# Fitting a minibinder to an acidic helix and strand of a DUF1269 protein

This site on a DUF1269 domain-containing protein from Caulobacteraceae mixes two kinds of chemistry. A helix exposes nonpolar side chains among carboxylates, and an acidic strand runs beside it. A binder has to cover the nonpolar surface while leaving the charges either paired or in water.

Target sequence: MDFGSKTWTQSMTNDWQEEAFAKYVEQQKRLDALQRQRLAERGEVLIELVGSDDDGAPSDPQFQAELSPMADTLGANGVSYSQTMMTFDAADGLGHSLPEFTVLLKTLGAPAIAAVAGVAGTWVGGRLGRKVRLKIGDLEAEGRSIEEVQALLILATDYAAEKAAEKAAEKGEVAETSSKETEK

Starting 64-residue minibinder: NKYEIEIRIYKLPDGKYLVLALEYDLDDPKYHLLEVKEVDADEDVSAEYEDGKLIVYDENGNEI

Predicted complex (target, then binder):
Amino acid sequence: MDFGSKTWTQSMTNDWQEEAFAKYVEQQKRLDALQRQRLAERGEVLIELVGSDDDGAPSDPQFQAELSPMADTLGANGVSYSQTMMTFDAADGLGHSLPEFTVLLKTLGAPAIAAVAGVAGTWVGGRLGRKVRLKIGDLEAEGRSIEEVQALLILATDYAAEKAAEKAAEKGEVAETSSKETEK
Amino acid sequence: NKYEIEIRIYKLPDGKYLVLALEYDLDDPKYHLLEVKEVDADEDVSAEYEDGKLIVYDENGNEI
Repeated sequence: MDFGSKTWTQSMTNDWQEEAFAKYVEQQKRLDALQRQRLAERGEVLIELVGSDDDGAPSDPQFQAELSPMADTLGANGVSYSQTMMTFDAADGLGHSLPEFTVLLKTLGAPAIAAVAGVAGTWVGGRLGRKVRLKIGDLEAEGRSIEEVQALLILATDYAAEKAAEKAAEKGEVAETSSKETEK
Repeated sequence: NKYEIEIRIYKLPDGKYLVLALEYDLDDPKYHLLEVKEVDADEDVSAEYEDGKLIVYDENGNEI
């Protein structure tokens, strides 16, 4: 296949660019995994309201207004959470909220799960292409309906409980060998 | 890549069942949600993921 004086031009350039991109992607995966593991250690889930291509920047007043229902719902249900903030070096000098909510799962009970799934459903239904992303430990998944977000919140709670139980077993509080390989 | 399908079934307080199909990436340990269904059933349900579709069965083996 490389029988020609021009085998080096196009192929070499594309391979170099692909290699650099692959290294960048691998670094981003590593950083993301570290973030997700820290969330799991703290019993927290990151909830992201992912916009569509047609959504404005986070600084857009309408975008900001659409974030408030999630914060209001978490607060009204007594959920312990934080929201990521960003400060721009812009003429306004004002910060704005990002669509990222870190939720302490032990404060997220069944009524709160239903309420959060409802608000997430309103977000998704507001514009085609929107979704809700949850991150914790080995879980990184997206929901596009009330039912999917409810399922992901339940799964995140179950995952956190599993990890807490594994941590307790590692300290020798339970002498069972339940960490056998899962062949099924 | 190597993947493993996992089914999880949760019984909700109102008596309905929430059934999840998950995909676990064995080479990049991470779960992805493939599909979810909410079903009514008088008794326990079972499920499988076949040909890209989540199928839920009642206690008698009838598809719900």

All structures and binding outcomes here are computational estimates, and none has been measured.

In the starting design, binder L18, L20, L22, L33 and V36 cover the target helix around E148, A151, L152 and L155. Binder R8 forms salt bridges with target D158 and E162, while binder Y10 hydrogen-bonds to D158. Along the strand, binder K30 pairs with target E140, and binder Y31 makes a backbone hydrogen bond with target D138.

## 1. R8Y and L12F

With R8Y and L12F, the design is expected to be a much weaker binder than the start. Binder R8 pairs with target D158 and E162, whereas L12 only grazes target I154. The variant has no reliable pose. Losing the positive charge is a plausible cost, but the two edits cannot be separated.

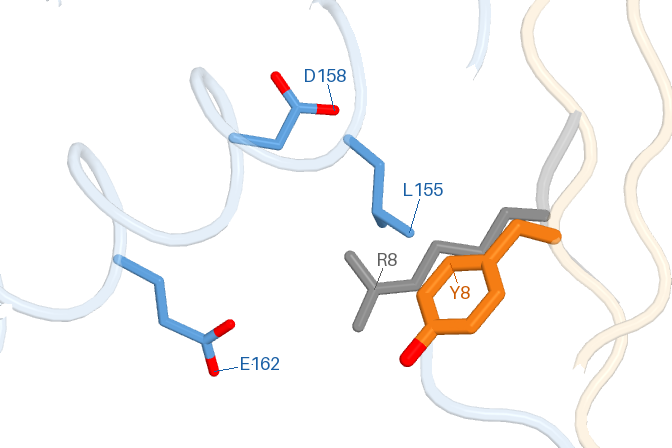
R8Y near target L155, D158 and E162, with the old side chain gray, the new one orange and target residues blue. Dashes in these pictures mark polar contacts in a single prediction; the text counts only contacts that most of the models share.

## 2. L12W

L12W alone lowers predicted affinity relative to the start. Tryptophan offers more surface than the leucine that brushes target I154, yet the model cannot place this design with confidence, so no contacts explain the loss. The starting design stays.

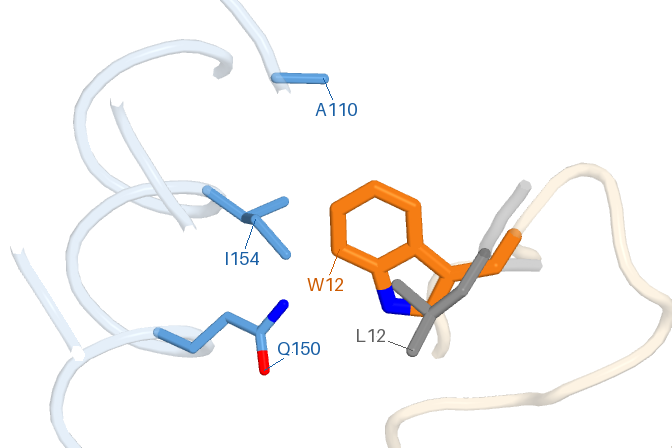
L12W beside target A110, Q150 and I154.

## 3. H32K and V36H

Together, H32K and V36H are predicted to be very damaging. Binder H32 hardly reaches target E140, while V36 sits against target E148 and A151. A larger, polar imidazole may fit poorly in the valine's place, though an uncertain pose and a second edit leave that unproven.

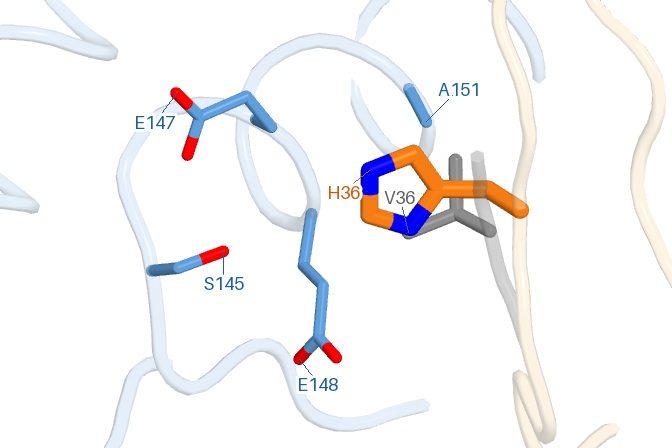
V36H among target S145, E147, E148 and A151.

## 4. L18Y

L18Y makes the design more likely to bind, by the model. The leucine rests on target A151; the tyrosine keeps that contact, extends to target E147, Q150 and I154, and hydrogen-bonds to Q150. A ring tipped with a hydroxyl seems well suited to this border between nonpolar and polar surface. Binder H32 also gains a hydrogen bond to the backbone of target E140. This becomes the best design so far.

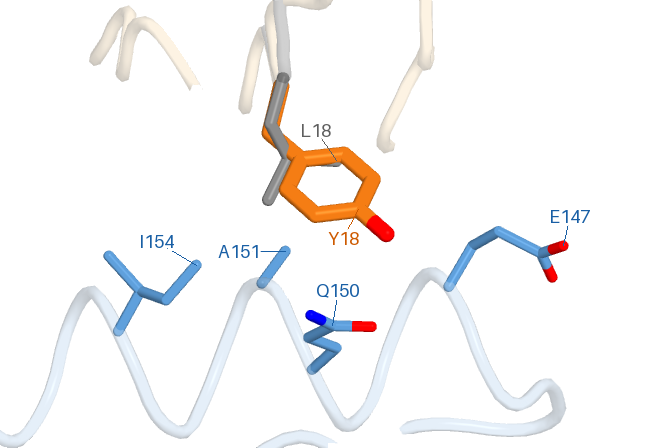
L18Y with target E147, Q150, A151 and I154.

## 5. Y10F and L22M

Adding Y10F and L22M sharply lowers predicted affinity. Binder Y10 lies across target I154, L155 and D158 and hydrogen-bonds to D158, while L22 meets target L155. Phenylalanine lacks the hydroxyl, and methionine is more flexible than leucine. Either could matter, and there is no dependable pose to consult.

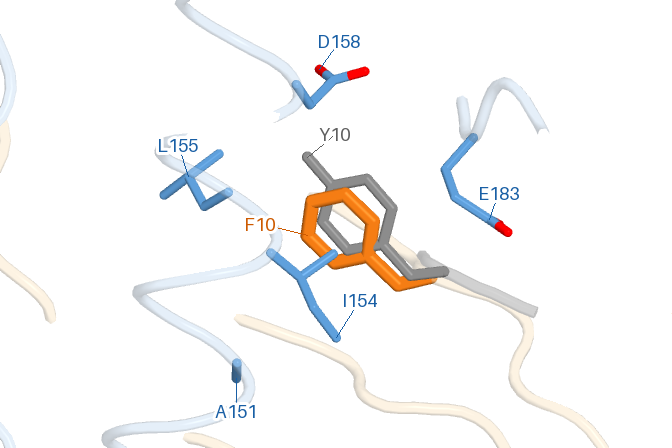
Y10F near target I154, L155 and D158.

## 6. K30R

K30R is expected to give a weaker binder. Like the lysine, the arginine lies against target R36 and E140 and forms a salt bridge with E140. It adds contact with target D138, but puts its charge close to R36. Repulsion between the two guanidinium groups may outweigh the extra contact.

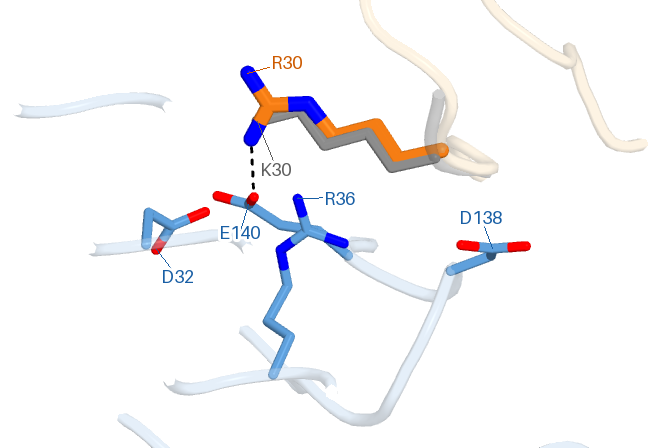
K30R among target D32, R36, D138 and E140.

## 7. V36R

With V36R, the design is far less likely to bind, by the model. Binder V36 contacts target E148 and A151. Arginine could in principle pair with the glutamate, but no convincing complex emerges. Taken with the earlier histidine variant, this suggests that the position needs a compact nonpolar side chain more than a complementary charge.

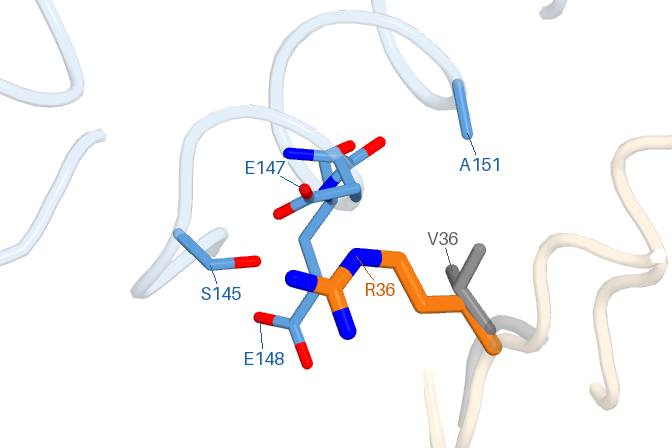
V36R laid onto the earlier design's pose, near target E147, E148 and A151.

## 8. K30W

K30W is predicted to be severely damaging. The binder's lysine runs alongside target R36 and pairs with E140, a salt bridge that an indole cannot make. The new pose is uncertain, so lost charge and added bulk both remain possible causes.

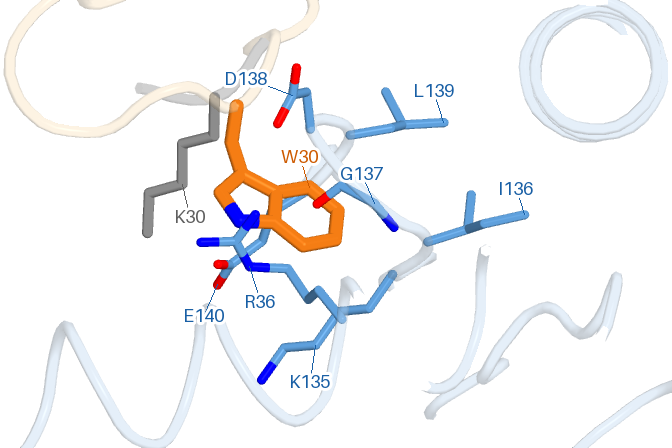
K30W laid onto the earlier design's pose, beside target R36, D138 and E140.

## 9. Y31N

Predicted affinity is much lower with Y31N. In the best design so far, binder Y31 makes backbone hydrogen bonds with target D138 and E140 and rests on D138 and L139. Asparagine has the same backbone groups, yet the design finds no trustworthy pose. The ring probably supports the strand pairing through its packing and its greater preference for a strand conformation.

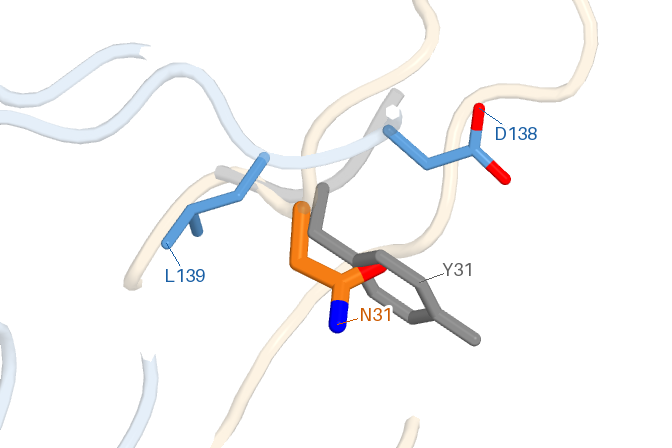
Y31N laid onto the earlier design's pose, next to target D138 and L139.

## 10. Y18H

Y18H is expected to make a far weaker binder. The tyrosine spans target E147, Q150, A151 and I154, with a hydrogen bond to Q150; the histidine design cannot be placed reliably. Leucine does support a pose without that bond, so histidine may lack both the reach of tyrosine and the nonpolar character of leucine.

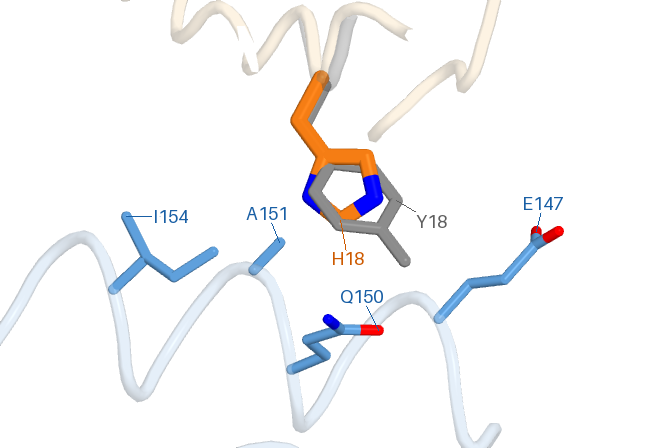
Y18H with target E147, Q150, A151 and I154.

## 11. D28N and K30D

D28N with K30D leaves the design much less likely to bind, by the model. Binder D28 touches target K29, and binder K30 pairs with target E140. The edits remove a negative charge near the target lysine and put one near the glutamate. Both look unfavorable, but the pose is unresolved and neither edit is tested alone.

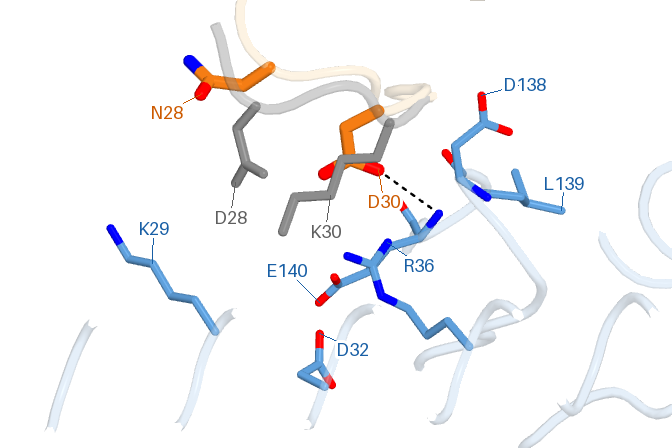
K30D and D28N near target K29, R36, D138 and E140.

## 12. H32R and E38L

The combination of H32R and E38L is predicted to be advantageous. Binder E38 holds its charge close to target E147, and leucine removes that repulsion while only skimming the glutamate. Binder R32 gives up the histidine's hydrogen bond to the target E140 backbone and just brushes E140 and A141. Elsewhere, binder Y24 gains packing and a hydrogen bond with target D138. Charge relief is an attractive explanation, though neither edit can be credited alone. Both join L18Y in the best design so far.

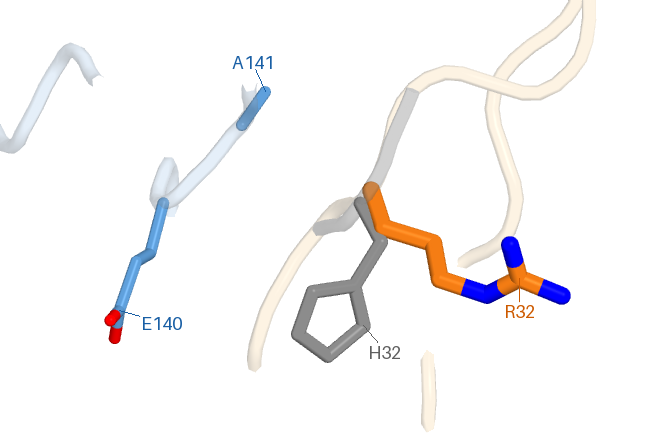
H32R beside target E140 and A141.

## 13. P29K

P29K is predicted to be tolerated, with essentially unchanged affinity. Proline and lysine alike make only glancing contact with target R36 and D138 from this binder loop. Binder Y24 loses its hydrogen bond to D138, which hints that the bond is dispensable. The edit is not carried forward.

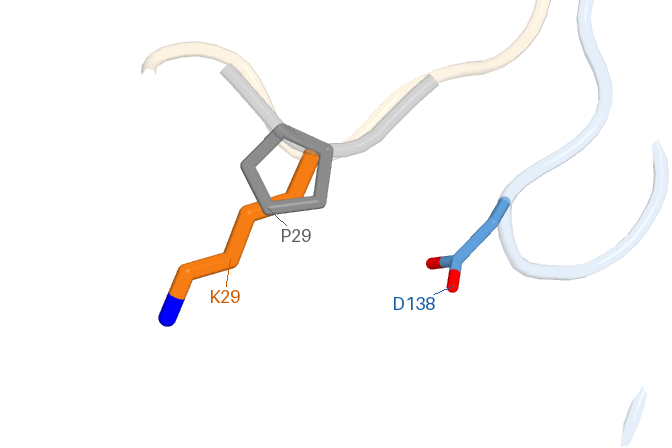
P29K near target D138.

## 14. L20F and L33Y

L20F and L33Y together bring a large drop in predicted affinity. Binder L20 covers target A151 and L155, and L33 covers target E148 and L152. Aromatic rings may be too bulky where the sheet already meets the helix, but the paired edits and the lack of a credible pose prevent blaming either one.

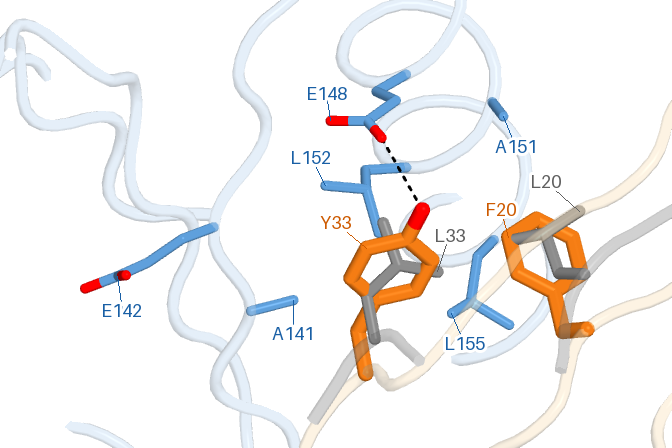
L33Y and L20F near target E148, A151, L152 and L155.

## 15. L12W

L12W, now made alongside L18Y, H32R and E38L, is expected to give a stronger binder. Where leucine only grazes target I154, the indole lies against it and reaches target A110 and I113, plausibly burying more nonpolar surface. Binder L38 settles against target E147 as Y18 loses that contact.

The same edit lowers predicted affinity in the starting design, so its value depends on the other edits, which may steady a pose that accommodates the ring. This time it is kept.

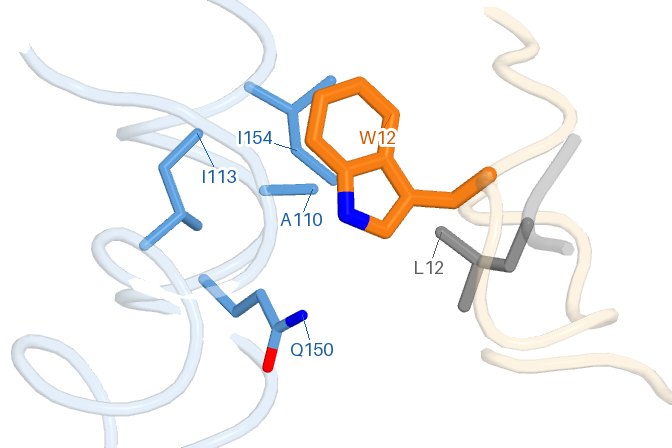
L12W with target A110, I113, Q150 and I154.

## 16. D14T and P29Q

D14T with P29Q makes the design less likely to bind, by the model. Binder T14 loses the aspartate's faint contact with target Q150, while Q29 stays as peripheral to target R36 and D138 as the proline. Binder D28 gains a salt bridge with target K29, but binder L38 loses its packing against target E147. These mixed changes do not clearly explain the result, and neither edit is kept.

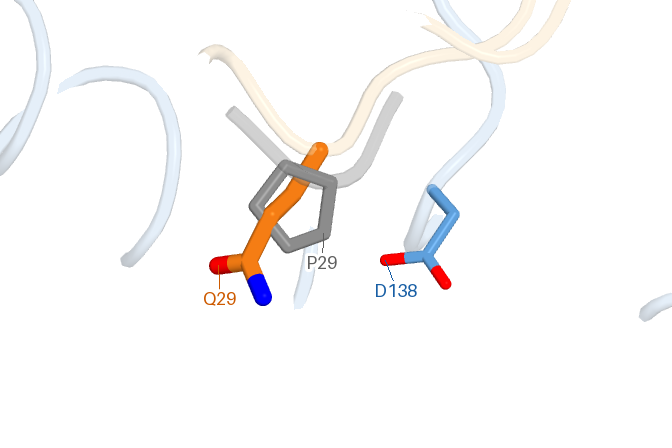
P29Q near target D138.

## What this target wants from a binder

The best design overall is design 15, which carries L12W, L18Y, H32R and E38L and is expected to be a much stronger binder than the start.

Final sequence: NKYEIEIRIYKWPDGKYYVLALEYDLDDPKYRLLEVKLVDADEDVSAEYEDGKLIVYDENGNEI

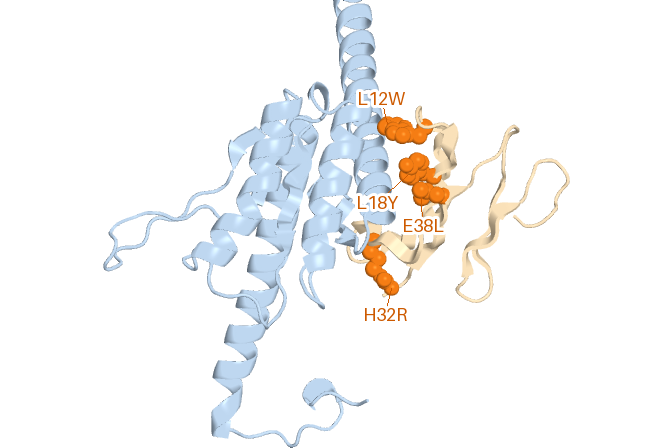
The final complex, with the target pale blue, the binder pale orange and side chains that differ from the start as orange spheres.

The predictions favor an aliphatic center, with binder L20, L22, L33 and V36 covering the target helix around A151, L152 and L155. Aromatics suit the rim: binder Y10 and Y18 combine packing with hydrogen bonds to target D158 and Q150, respectively. Binder W12 extends the interface to target A110 and I113, though it is favored only in the design carrying the other retained edits.

Among the charges, the predictions favor binder R8 opposite target D158, a lysine at binder position 30 opposite target E140, and probably a neutral side chain at binder position 38 beside target E147. Along the target strand, they favor keeping binder Y31 for its backbone pairing and packing.

They argue against bulky or polar replacements in the aliphatic center, against shorter polar side chains at binder positions 18 and 31, and against replacing binder K30, even with arginine.